# Minibinder mutations against Erysipelothrix dihydrofolate reductase

The target was dihydrofolate reductase from Erysipelothrix.

Target sequence: MITCIAAMNQYGTIGRDGVMPWHSSEDLKHFKSYTMGKDLCMGRVTYEGLPQKLRGRNIHVITTDTTYPNSIQDINAFFKTYKNSEKECVVCGGGTIYELLLPICDKLVLSFIKDNDVIGDTYFPSFSINEFRIKEMREFKEYNLVIYERVI

Starting binder sequence: MKIKLSEEDIDELKEIAEGGKNLWDAVHFLGRKIKDPDDWWKLFKIVHELIEKYGDNEKKVIEKLAEVLKKL

All structures and binding outcomes here were computed by a structure prediction model, and none was measured experimentally.

## 1. Binder Trp24

Mutating tryptophan 24 to phenylalanine left predicted binding essentially unchanged, so the starting design remained the running best. On the binder's second helix, tryptophan had rested against target Phe112 and Phe127. Phenylalanine kept Phe127 and exchanged Phe112 for Phe124, suggesting that either hydrophobic ring could serve this aromatic patch.

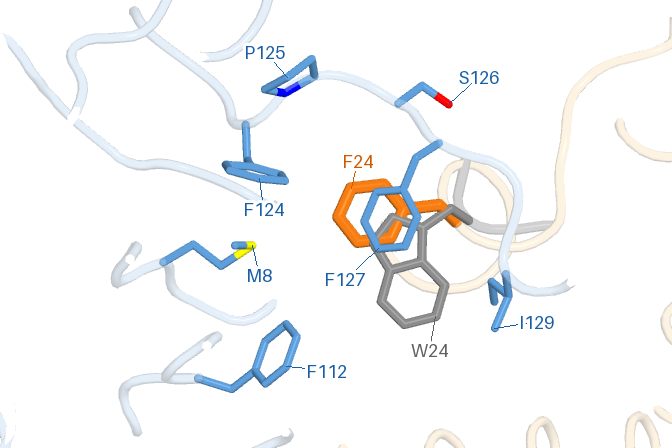
Tryptophan 24 to phenylalanine near target Phe112, Phe124 and Phe127, with the old side chain gray, the new one orange and target residues blue. Here and below, any dashes link polar atoms that lie close in one sampled model; only those that persist from model to model count as bonds in the text.

## 2. Binder Trp41

With tryptophan 41 changed to tyrosine, predicted affinity fell sharply. From the third helix, tryptophan had covered target Met137, Glu139, Asn144 and Val146 and hydrogen-bonded to Glu139. Tyrosine lost that bond and the Val146 contact, while binder His28 lost its bonds to the target backbone. New contacts elsewhere apparently could not replace the indole's broad face and NH donor.

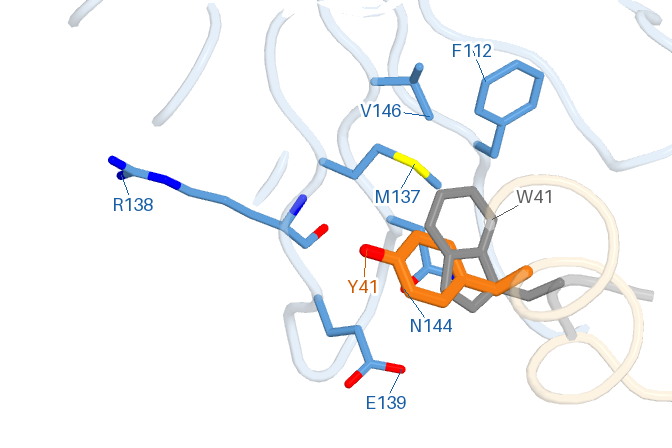
Tryptophan 41 to tyrosine beside target Met137, Glu139, Asn144 and Val146.

## 3. Binder Gly31

Glycine 31 to phenylalanine was disfavored by the calculation. The backbone of this second-helix glycine had hydrogen-bonded to target Gln10, whereas phenylalanine only grazed Gln10 and Tyr11. Binder His28 also lost its bonds to the backbone of target Gln10 and Gly12. The bulky ring probably hindered the helix's close approach to that loop.

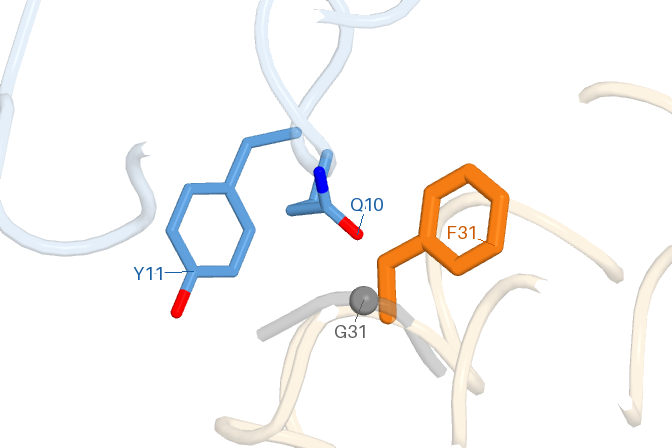
Glycine 31 to phenylalanine beside target Gln10 and Tyr11.

## 4. Binder His48

The candidate carrying histidine 48 to asparagine was level with the running best by the score and was not kept. Histidine, on the third helix, had touched target Ile134 and hydrogen-bonded to Tyr148. Asparagine lay against target Met137 instead, and binder Glu58 reached target Ser128. The Tyr148 bond therefore seemed replaceable.

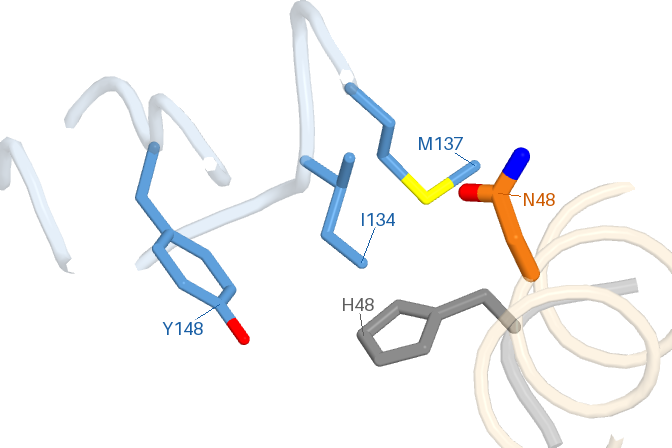
Histidine 48 to asparagine among target Ile134, Met137 and Tyr148.

## 5. Binder Trp41

Changing tryptophan 41 to methionine greatly reduced predicted binding. The model could not place this candidate with confidence, so no new contacts could be assigned. A flexible chain with no side-chain NH plausibly replaced neither the indole's coverage of the target strands nor its bond to target Glu139.

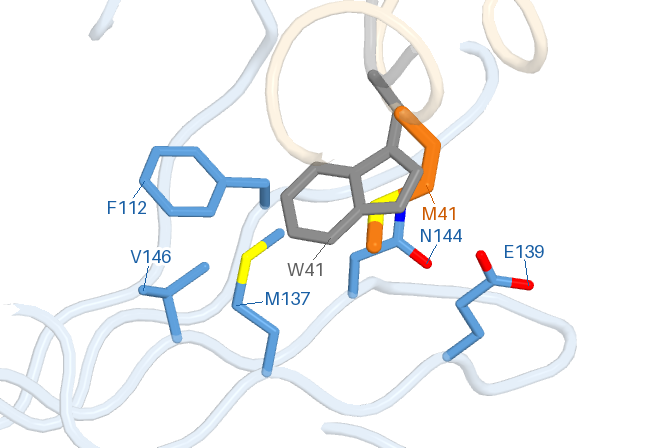
Tryptophan 41 to methionine, with target Met137, Glu139, Asn144 and Val146.

## 6. Binder Asn22

Asparagine 22 to tyrosine was predicted to be tolerated, without displacing the running best. This loop asparagine had hydrogen-bonded to the backbone of target Phe127. Tyrosine instead lay along target Ser126, Phe127 and Ser128, and binder Glu58 also met Ser128. The added surface contact may have offset the lost bond.

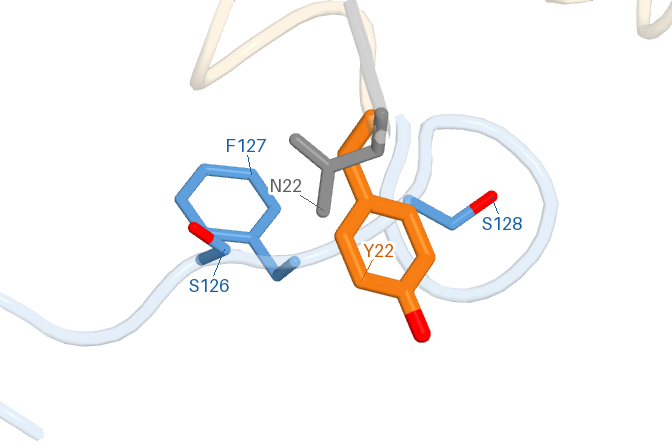
Asparagine 22 to tyrosine along target Ser126, Phe127 and Ser128.

## 7. Binder Pro37

Predicted affinity hardly moved when proline 37 became threonine. Early in the third helix, proline had touched target Lys114 and Asn116. Threonine kept Lys114 and hydrogen-bonded to target Gln10, but binder Asp38 lost its salt bridge to Lys114 and binder Phe44 left target Met137. Gains and losses appeared to balance.

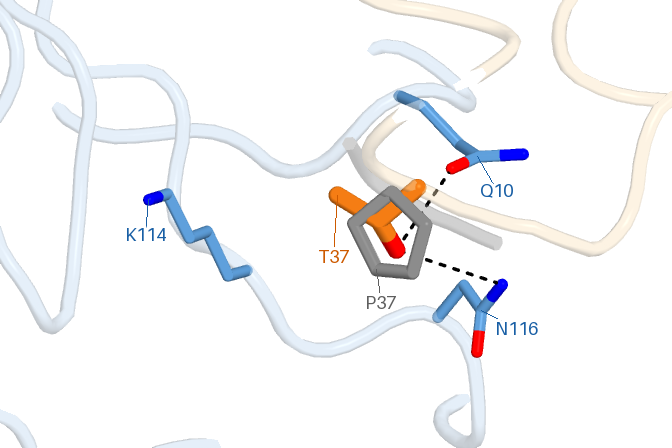
Proline 37 to threonine near target Gln10, Lys114 and Asn116.

## 8. Binder Lys35

Lysine 35 to leucine made no appreciable difference to predicted binding. In the loop between the second and third helices, both residues hydrogen-bonded to target Asn116 through their own backbone. That bond needed no particular side chain, which likely explained why the charge was dispensable.

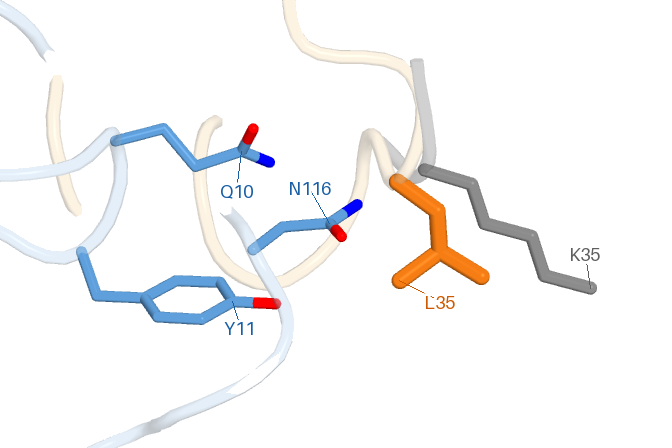
Lysine 35 to leucine near target Gln10, Tyr11 and Asn116.

## 9. Binder Trp41

The mutation of tryptophan 41 to aspartate was predicted to be damaging. Aspartate gave up the indole's contacts and formed a salt bridge with target Lys114, but sat near the like charge of target Glu139. The binder shifted, gaining third-helix contacts while its Lys35 lost the bond to target Asn116. This rearrangement may have made the penalty smaller than with tyrosine or methionine.

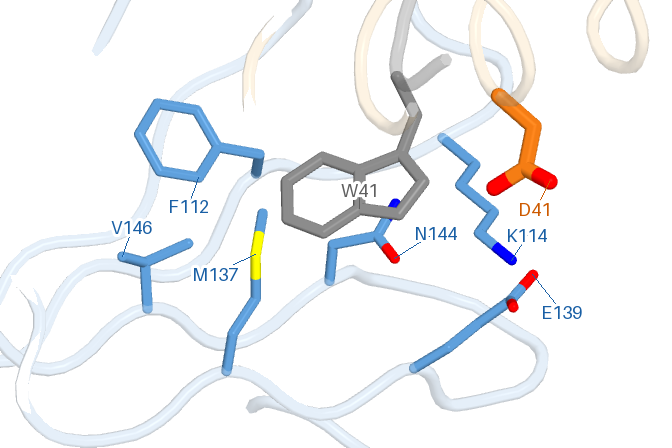
Tryptophan 41 to aspartate near target Lys114, Met137 and Glu139.

## 10. Binder Trp40

Replacing tryptophan 40 with histidine lowered predicted affinity. This third-helix tryptophan had spanned target Gln10 and Phe112, but histidine reached only Gln10. Binder His28 also lost its hold on the target loop from Gln10 to Gly12. The smaller, more polar ring seemed unable to bridge loop and strand.

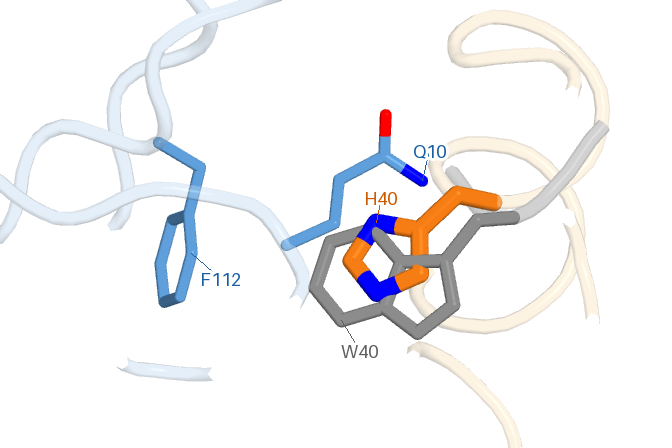
Tryptophan 40 to histidine beside target Gln10 and Phe112.

## 11. Binder Trp40

The candidate with tryptophan 40 changed to serine was far inferior by the score. Serine touched and hydrogen-bonded to target Gln10 but, like histidine, missed Phe112. Binder His28 and His48 lost their hydrogen bonds too. The penalty grew as the side chain shrank, suggesting that hydrophobic bulk mattered more here than an extra polar bond.

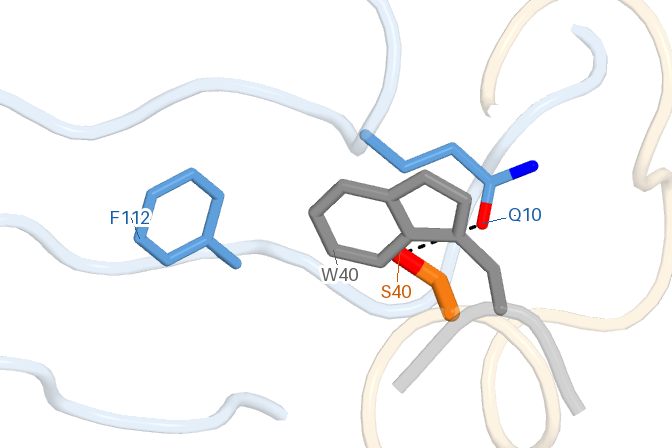
Tryptophan 40 to serine beside target Gln10 and Phe112.

## 12. Binder Gly55

For glycine 55 to alanine, predicted binding was about the same. Glycine, in the loop after the third helix, had only brushed target Asn130, and alanine made no consistent target contact. So peripheral a position probably had little to lose.

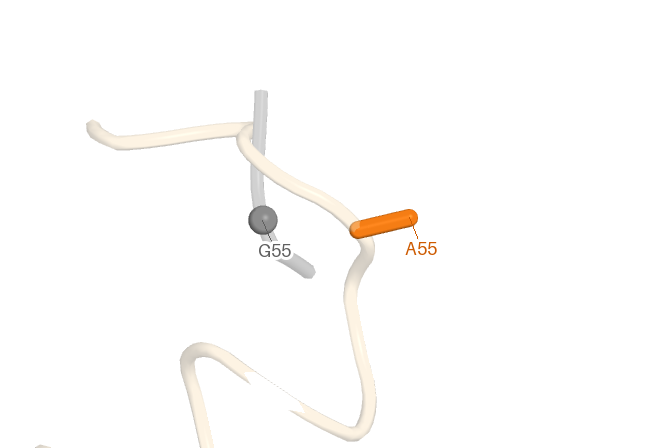
Glycine 55 to alanine, with no target residue close enough to be drawn.

## 13. Binder Arg32

Arginine 32 to phenylalanine was neither favored nor disfavored by the calculation, and the starting design was still the running best. On the second helix, arginine had leaned on target Tyr11 and hydrogen-bonded to Tyr123. Phenylalanine kept Tyr11 and added target Ile119, apparently making up for the bond with nonpolar contact.

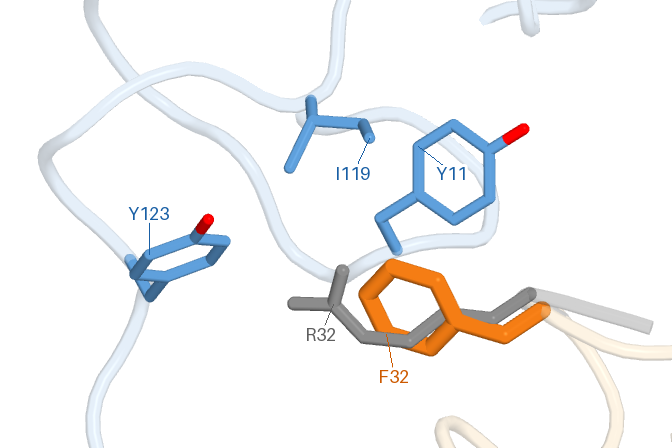
Arginine 32 to phenylalanine among target Tyr11, Ile119 and Tyr123.

## 14. Binder His28

Predicted affinity rose with histidine 28 to methionine, and this candidate became the running best. From the second helix, histidine had hydrogen-bonded to the backbone of target Gln10 and Gly12 and touched Tyr11 and Gly12. Methionine lay against Gln10 and Tyr11 without those bonds, while binder Ile51 left target Ile129.

A flexible nonpolar chain may have fitted the loop with a lower cost of shedding water. The result also suggested that the loss of His28's bonds had not by itself caused the earlier penalties.

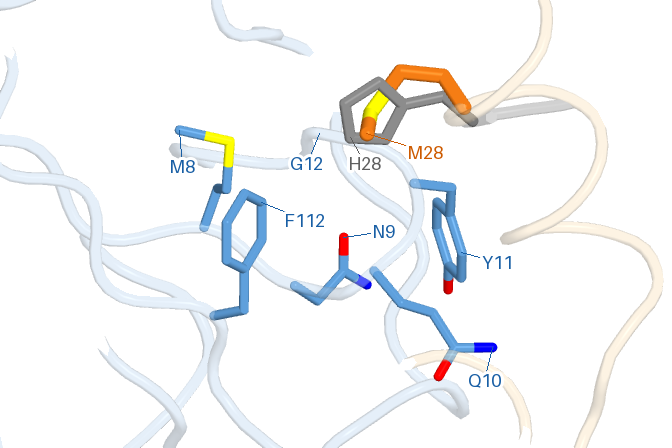
Histidine 28 to methionine against target Gln10, Tyr11 and Gly12.

## 15. Binder Ile34

Isoleucine 34 to asparagine reduced predicted binding relative to the new running best. Both residues, in the loop after the second helix, bonded through their backbone to target Gln10, though binder Met28 lost its contact with Gln10. The contacts explained little, but isoleucine may have supported the binder's own fold.

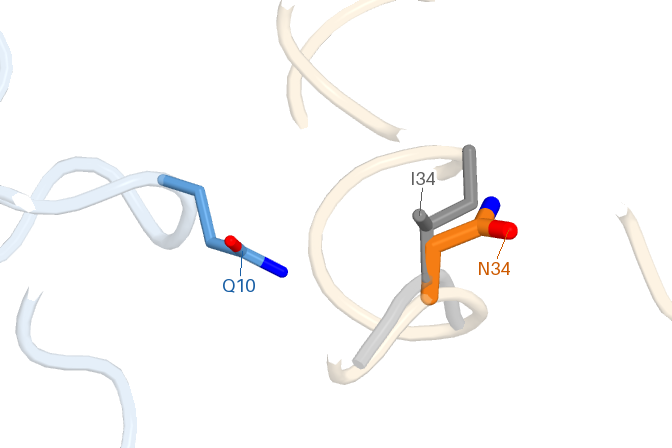
Isoleucine 34 to asparagine beside target Gln10.

## 16. Binder Trp24

Turning tryptophan 24 into histidine gave a candidate that was inferior by the score. In the running best, tryptophan had contacted target Met8, Phe112, Phe124, Ser126, Phe127 and Ile129. Histidine retained only Ser126 and Phe127, and binder Met28 left target Gln10. Since phenylalanine had been tolerated in the starting design, the patch seemed to need a hydrophobic ring, with histidine too small or too polar.

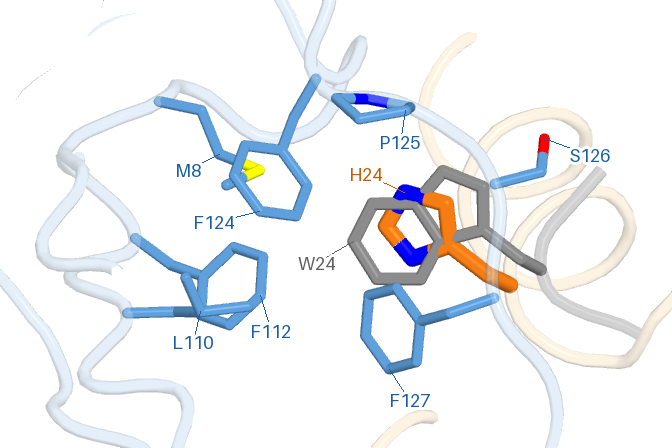
Tryptophan 24 to histidine among target Met8, Phe112, Phe124, Ser126 and Phe127.

## 17. Binder Phe44

Predicted affinity held roughly steady for phenylalanine 44 to tyrosine, which was not carried forward. On the third helix, phenylalanine had touched target Phe112, Met137 and Val146. Tyrosine kept only Phe112 but hydrogen-bonded to target Tyr148, while binder Trp41 left Val146. The new bond perhaps just repaid the lost nonpolar contact.

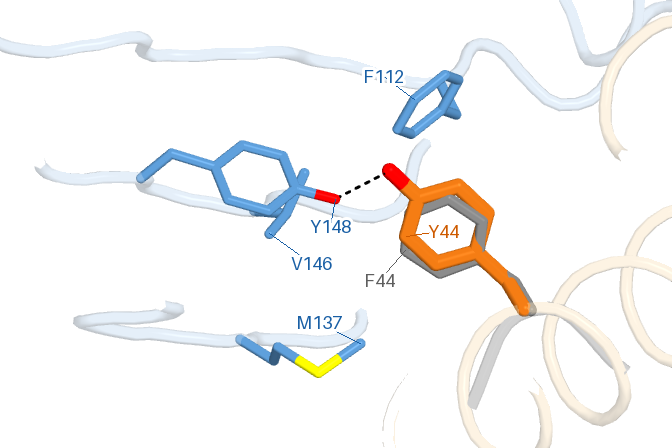
Phenylalanine 44 to tyrosine among target Phe112, Met137, Val146 and Tyr148.

## 18. Binder His48

Histidine 48 to valine was predicted to be advantageous, and this candidate became the running best. Histidine had contacted target Ile134 and Tyr148, hydrogen-bonding to the latter, whereas valine rested on target Met137. Elsewhere, binder Asn22 traded its bond to the target Phe127 backbone for contact with Phe127 and Ser128, and binder Ile34 gained a backbone bond to target Asn116.

Asparagine had also reached Met137 without a predicted gain, although in the starting design. Valine's nonpolar surface was therefore a plausible source of the benefit.

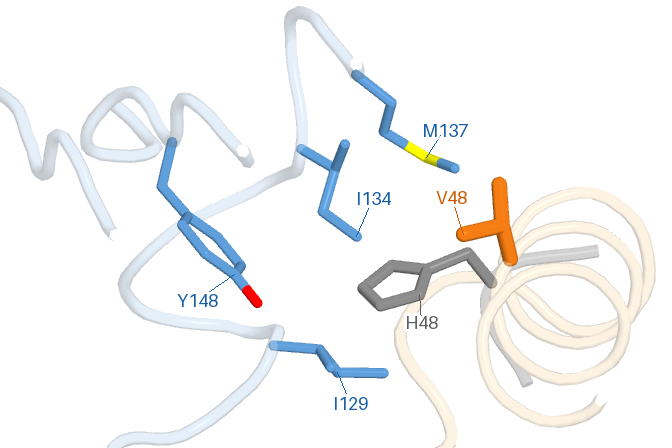
Histidine 48 to valine among target Ile134, Met137 and Tyr148.

## The final design and what the target wants

The best design overall combined histidine 28 to methionine with histidine 48 to valine. It was far superior to the start by the score, and its interface was predicted with confidence.

Final binder sequence: MKIKLSEEDIDELKEIAEGGKNLWDAVMFLGRKIKDPDDWWKLFKIVVELIEKYGDNEKKVIEKLAEVLKKL

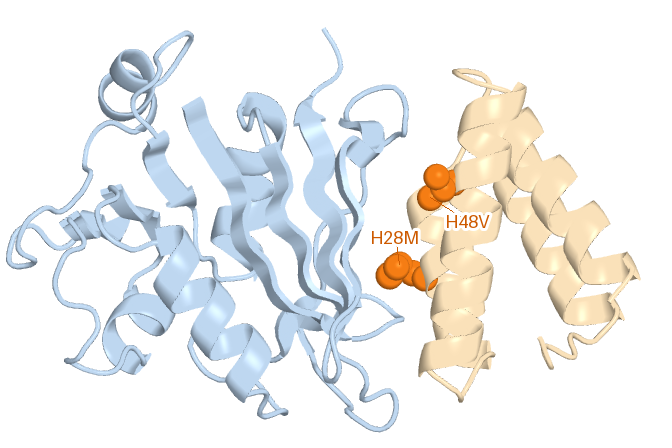
The whole final complex, with the target pale blue, the binder pale orange and the side chains that differ from the start as orange spheres.

The predictions favored an interface carried by large aromatic binder residues. Position 41 needed tryptophan to cover target Met137 and Val146 and bond to Glu139. Position 40 did best with tryptophan spanning target Gln10 and Phe112. Position 24 needed a hydrophobic ring, tryptophan or phenylalanine, against the patch around target Phe127.

Beside these anchors, the calculation preferred nonpolar side chains to histidine: methionine at binder position 28 against target Tyr11, and valine at 48 against target Met137. Binder positions 22, 32, 35, 37, 44 and 55 each tolerated the one substitution tried, with no predicted gain.

The predictions argued against replacing binder Trp40 or Trp41 with smaller residues, putting histidine at 24, adding a bulky ring at Gly31, or making Ile34 polar. New hydrogen bonds and salt bridges did not make up for the loss of an aromatic anchor.